The target was the putative alkaline shock family protein YloU from Actinomycetes, possibly a single domain of it.

Target sequence: MGDEPTAADLVASAARSVPGVRDLHGGAMGEVATYLPGRRVAGVRVQDHRCSVHVVIDWEAGIAETAERVRAAVRPLVDGPVDVTVEDIADPAPAQDATGA

Starting nanobody, numbered sequentially along the chain: QVQLVESGGGSVQAGGSLRLSCAASGQTSSIISMGWFRQAPGKEREGVAALITVVGITYYADSVKGRFTVSLDNAKNTVYLQMNSLKPEDTALYYCAALAIGGSGGWTPGGPDYWGQGTQVTVSA

Folding the sequences together gives this model.
Amino acid sequence: MGDEPTAADLVASAARSVPGVRDLHGGAMGEVATYLPGRRVAGVRVQDHRCSVHVVIDWEAGIAETAERVRAAVRPLVDGPVDVTVEDIADPAPAQDATGA
Amino acid sequence: QVQLVESGGGSVQAGGSLRLSCAASGQTSSIISMGWFRQAPGKEREGVAALITVVGITYYADSVKGRFTVSLDNAKNTVYLQMNSLKPEDTALYYCAALAIGGSGGWTPGGPDYWGQGTQVTVSA
Repeated sequence: MGDEPTAADLVASAARSVPGVRDLHGGAMGEVATYLPGRRVAGVRVQDHRCSVHVVIDWEAGIAETAERVRAAVRPLVDGPVDVTVEDIADPAPAQDATGA
Repeated sequence: QVQLVESGGGSVQAGGSLRLSCAASGQTSSIISMGWFRQAPGKEREGVAALITVVGITYYADSVKGRFTVSLDNAKNTVYLQMNSLKPEDTALYYCAALAIGGSGGWTPGGPDYWGQGTQVTVSA
């Protein structure tokens, strides 16, 4: 059971899956995260019956629309209000394959 | 590791229909969303449709909404794109894409963790 996805993992997954979300964002100091044994989930904080999700949105995506879609995708996964923060709006990056390492 | 293989592309006249399939294999239990991008000659790759497996929510590009339907057969680890009322501007190479749990990608043109090789759809006037 130790390798089952946590609530934070599911929240991050749902947020990343919303069209227009480029990435999650851990805040200016890395302060927005959920800490787990041996790892962290950046951009997701589940605390005191509240879920915070911080994202970077693509330049061409509608900010308000995308943020609402993130909230809606995350809401079924948690027991409380969902706050979505757009930390940055990223310019279209040249397509660059991030080879896994 | 996840592999994605598309099929179902082809040529059709405007107003016709096609159904694309994308079979996933490998560590498919790690997949959190699947969907479709397309790229027409001389244009940038764009998102077409996405399905978030854990919550069952679907998304569509405005240009295809009401005409295309994305769906998933969990038993076969296969996502489908039903394309109805096809128009010449739907002509493109269609790519299946997936995000995996623990990955760092997003649902943007270069962002998904896994990609298929693409299947060509050509719609003639």

All structures and binding outcomes described here came from computation, and none was measured.

## Trial 1: G106W + D113W

G106W + D113W, both in the binder's CDR3, were predicted to be unfavorable relative to the starting design, which remained the reference. Trp106 made a backbone hydrogen bond with target Arg16, but Trp113 could not replace the salt bridge from Asp113 to that arginine. Binder Gly105 and Trp107 also lost backbone bonds to it. New packing elsewhere apparently did not compensate.

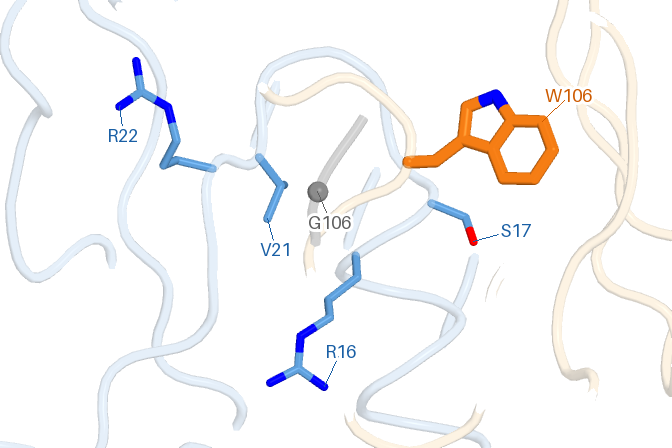
G106W near target Arg16, Val21 and Arg22, with the old side chain gray, the new one orange and target residues blue. The close-ups each come from a single predicted structure, whose polar contacts are dashed; only those that persist from model to model count as bonds in the text.

## Trial 2: G103R

Carrying G103R in CDR3, the binder was predicted to interact more strongly than the reference, and the edit was kept. Gly103 had hydrogen-bonded through its backbone to target Arg16. Arg103 only grazed that residue, while binder Ser104 took up a backbone bond to it. Any benefit probably came from loop adjustment rather than from the new charge.

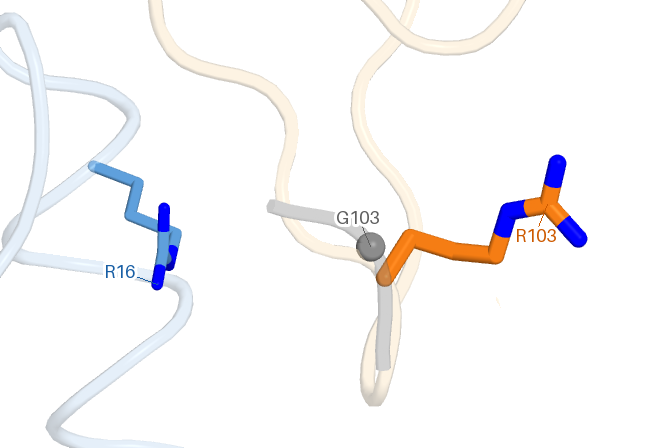
G103R beside target Arg16.

## Trial 3: P112M

The computed effect of P112M on affinity was beneficial, and it joined the reference. Neither proline nor methionine at this CDR3 position touched the target consistently, so the contacts did not explain the gain.

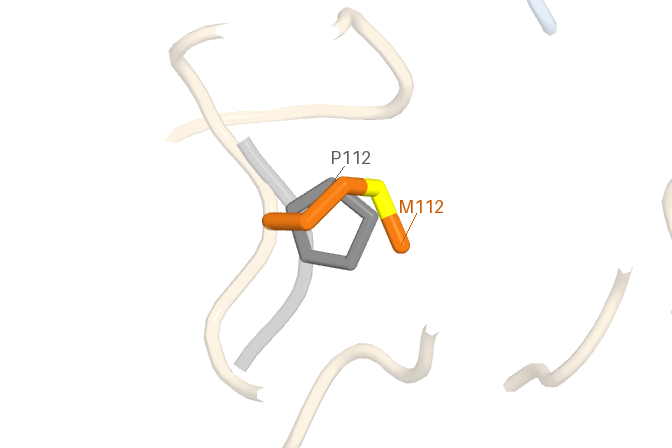
P112M, with no target residue near enough to draw.

## Trial 4: I52N

With I52N in CDR2, engagement with the target was expected to be impaired, and Ile52 stayed. Both side chains packed against target Ser17, on a helix, but the variant lost the hydrogen bond from binder Ser33 to that serine. A polar amide may have disturbed a pairing that the hydrophobic isoleucine had sheltered.

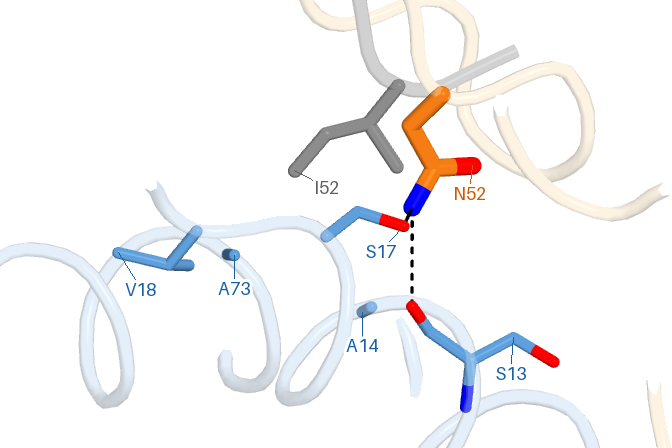
I52N among target Ser13, Ala14, Ser17 and Val18.

## Trial 5: G102S + D113T

G102S + D113T in CDR3 were modelled as unfavorable and were dropped. Ser102 gave up the glycine's marginal contacts, and neutral Thr113 lost the salt bridge to target Arg16. Binder Ser104 also released Arg16, and binder Ile101 left target Pro5. Removing the acid had again accompanied a setback, though never as a lone edit.

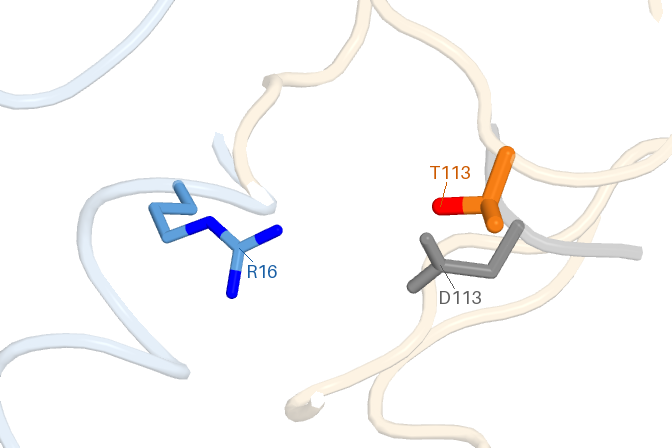
D113T near target Arg16.

## Trial 6: S104G

Carrying S104G, the binder formed a weaker predicted interaction than the reference, so Ser104 was retained. The backbone hydrogen bond from this CDR3 position to target Arg16 survived, leaving no contact change to account for the result. Glycine may have made the loop too flexible.

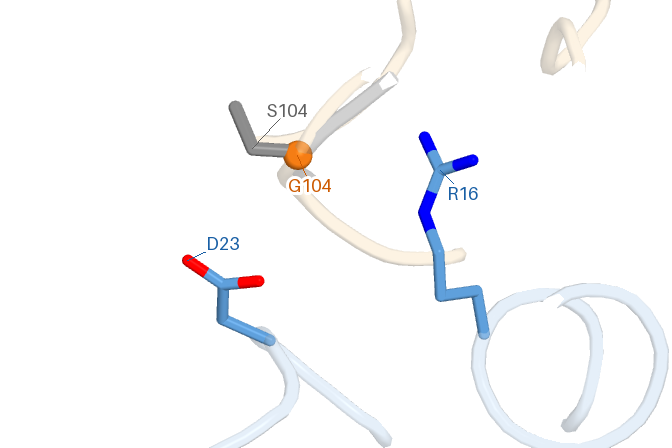
S104G near target Arg16 and Asp23.

## Trial 7: S33D

The predicted effect of S33D on affinity was strongly detrimental, and it was discarded. Binder Ser33, in CDR1, had hydrogen-bonded to target Ser17, whereas the variant could not be placed reliably on the target. Burying a charged carboxylate where a small neutral hydroxyl had fitted was probably costly.

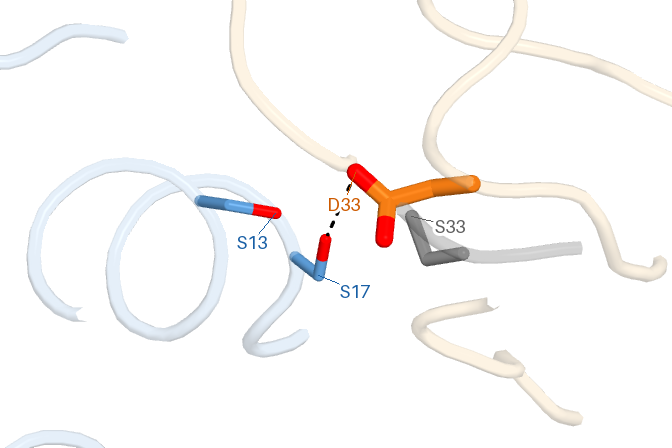
S33D near target Ser13 and Ser17.

## Trial 8: W107D

With W107D in CDR3, engagement was expected to be severely impaired, and the reference stood. Trp107 had packed on target Ser17 and Pro19, with backbone hydrogen bonds to target Arg16, Gly20 and Val21. No dependable binding mode emerged with aspartate. The broad ring probably anchored that stretch of backbone, which a short, charged side chain could not do.

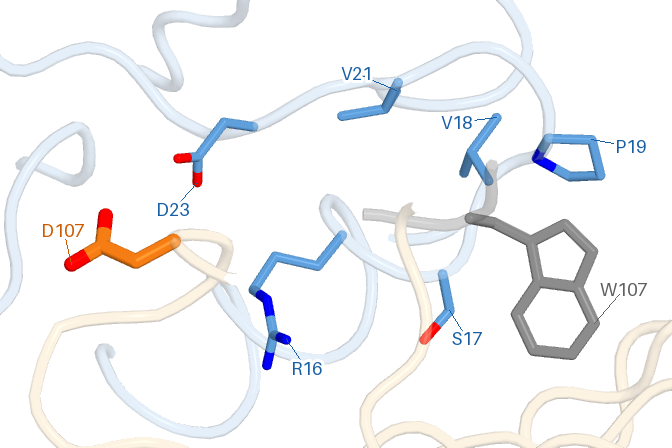
W107D laid onto the earlier pose, beside target Arg16, Ser17, Pro19 and Val21.

## Trial 9: A100P + T108A

A100P + T108A in CDR3 were computed to be highly unfavorable, and neither was kept. Pro100 lost the alanine's backbone hydrogen bond to target Arg16, and the salt bridge from binder Asp113 disappeared too. Thr108 had rested on target Gly20 and Asp58, while Ala108 met target Asp97 instead. Proline's rigid backbone may have distorted the loop, but the two effects could not be separated.

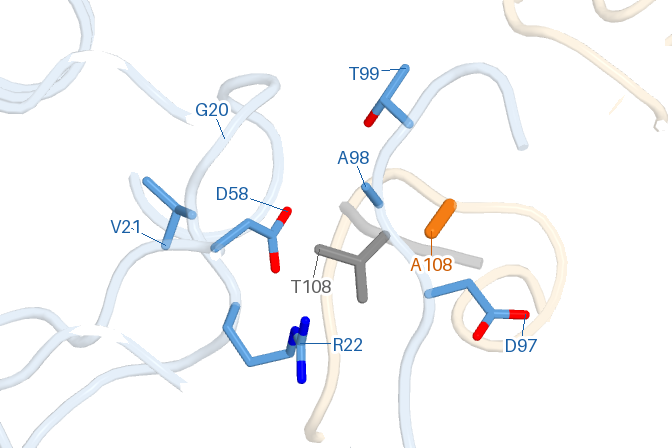
T108A near target Gly20, Asp58 and Asp97.

## Trial 10: S33Y + Y59K

Carrying S33Y + Y59K, the binder was predicted to interact far more weakly, and the reference was unchanged. Ser33 had bonded to target Ser17, and Tyr59, in CDR2, had lain against target Val18, Pro19 and Arg69. The variant's placement was uncertain. Tyrosine may have crowded the Ser17 site, or lysine may have sacrificed aromatic packing while bringing positive charge near Arg69.

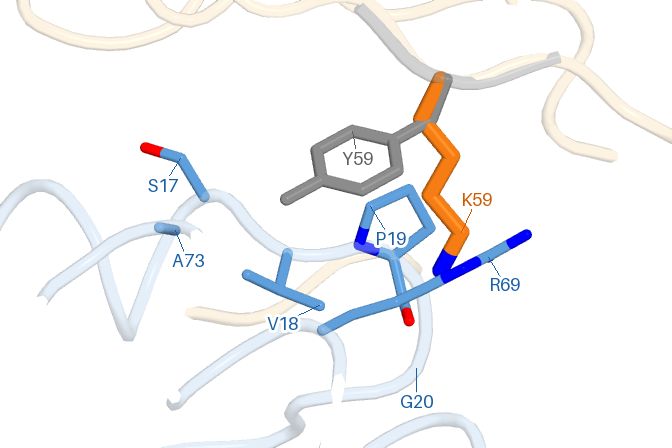
Y59K laid onto the earlier pose, near target Val18, Pro19 and Arg69.

## Trial 11: A100L + G106S

The modelled effect of A100L + G106S on affinity was beneficial, and both CDR3 edits entered the reference. Leu100 lost the backbone bond to target Arg16 and merely brushed target Ser13. Ser106 packed on target Arg22, replacing a backbone bond from Gly106 to that residue.

Several other contacts with target Arg16 and Asp23 went, but binder Ile101 reached target Leu10 and the backbone of binder Gly102 bonded to target Ser13. The loop seemed to have settled better along the helix, although neither edit could be credited alone.

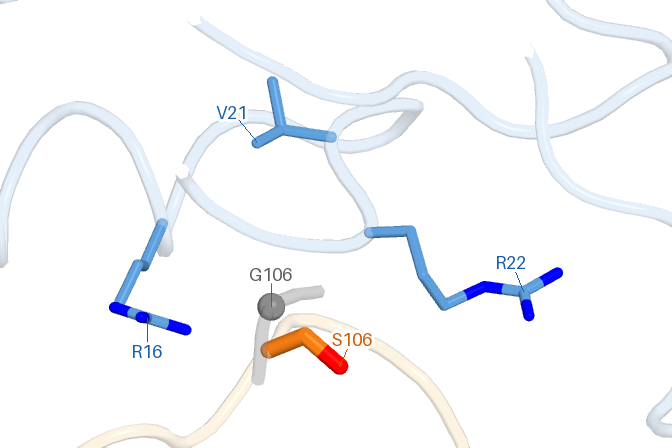
G106S near target Arg16, Val21 and Arg22.

## Trial 12: G102M

With G102M, engagement was expected to be greatly impaired, so Gly102 stayed. This CDR3 glycine now held its backbone against target Ser13, and the methionine variant had no trustworthy docking position. So close to the helix, there was probably little room for a side chain.

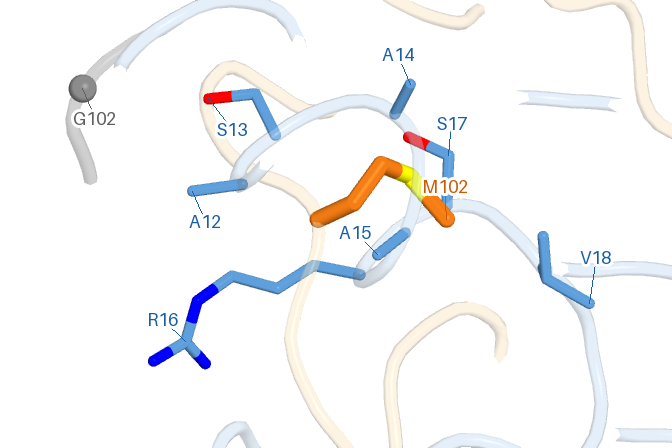
G102M laid onto the earlier pose, beside target Ser13, Arg16 and Ser17.

## Trial 13: V55T

V55T in CDR2 had essentially no predicted effect and was not adopted. Threonine, branched like valine and similar in size, kept the packing on target Pro76 and Leu77. Shape seemed to matter more here than strict hydrophobicity.

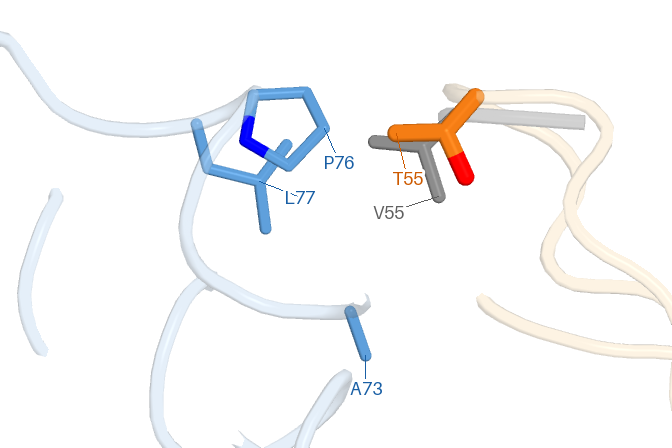
V55T near target Ala73, Pro76 and Leu77.

## Trial 14: R103G

Carrying R103G, the binder roughly matched the reference in predicted strength, and Arg103 was left in place. Both residues made only glancing contact with target Ser13 and Arg16. The arginine's earlier advantage had apparently depended on the surrounding CDR3 sequence, which had since changed.

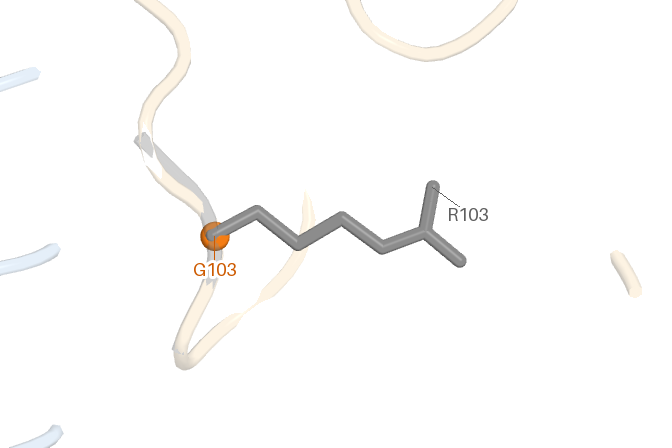
R103G, with no target residue close enough to show.

## Trial 15: I52Y + S104F

The computed effect of I52Y + S104F on affinity was sharply detrimental, and the pair was rejected. Ile52 in CDR2 had packed on target Ser17, and Ser104 in CDR3 had bonded to target Arg16. With both rings present, no convincing complex was obtained. Crowding by Tyr52 was plausible, but Phe104 could also have contributed.

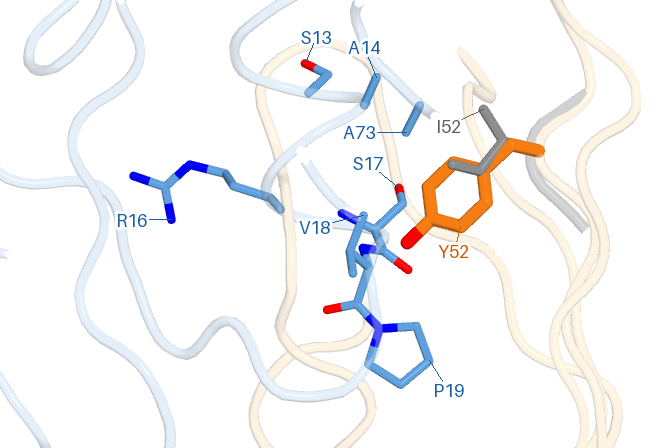
I52Y laid onto the earlier pose, near target Ala14, Ser17, Val18 and Ala73.

## Trial 16: S104R

With S104R in CDR3, engagement was expected to be preserved, and the reference kept Ser104. Arg104 maintained the backbone bond to target Arg16, packed against it and added a salt bridge to target Asp23. Repulsion between the two arginines may have cancelled those gains.

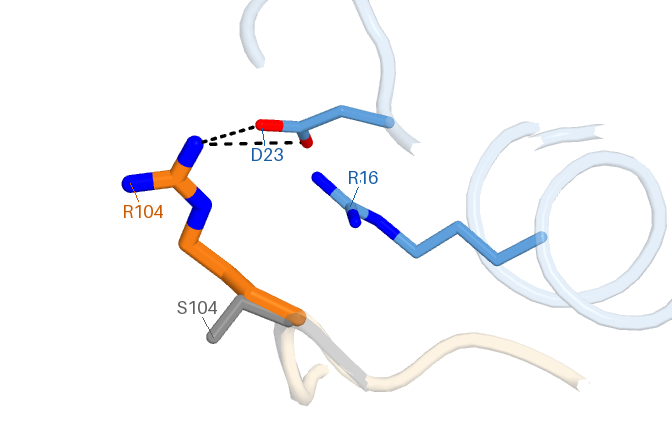
S104R near target Arg16 and Asp23.

## What the predictions favored

The best design, from trial 11, carried A100L + G103R + G106S + P112M. It was predicted to bind far better than the start, with a confidently modelled interface.

Final sequence: QVQLVESGGGSVQAGGSLRLSCAASGQTSSIISMGWFRQAPGKEREGVAALITVVGITYYADSVKGRFTVSLDNAKNTVYLQMNSLKPEDTALYYCAALLIGRSGSWTPGGMDYWGQGTQVTVSA

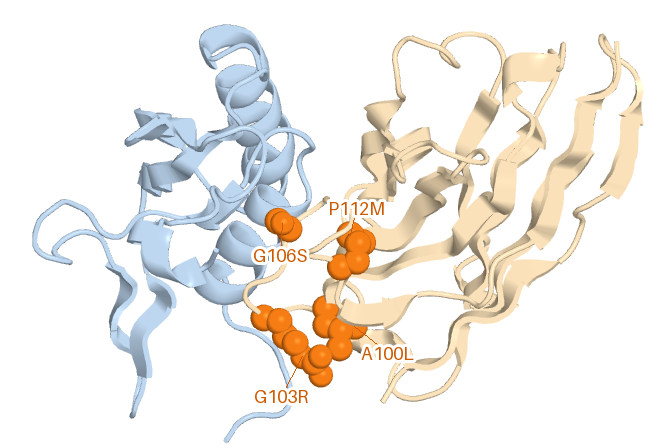
The final complex, with the target pale blue, the binder pale orange and the changed side chains as orange spheres.

The predictions favored a binder that covered the target helix from Asp9 to Ser17 and the loop after it. Around target Ser17, they preferred small, neutral Ser33, hydrophobic Ile52 and the large ring of Trp107. Aromatic Tyr59 covered target Val18 and Pro19, and binder position 55 accepted either small branched residue tried against target Pro76 and Leu77.

Along CDR3, the favored arrangement placed hydrophobic Ile101 on target Pro5, Asp9 and Leu10, a glycine at 102 against target Ser13, and the backbone of residues 104, 105 and 107 within hydrogen-bonding reach of target Arg16. Leu100 and Ser106 were supported only as a pair, and Met112 helped without steady contact. Keeping Asp113 looked prudent, although its salt bridge was not among the final contacts.

The predictions argued against aspartate at binder positions 33 and 107, asparagine at 52, a bulky residue at 102 and glycine at 104. Less directly, they also discouraged large rings at 33 or 52, lysine at 59 and proline at 100.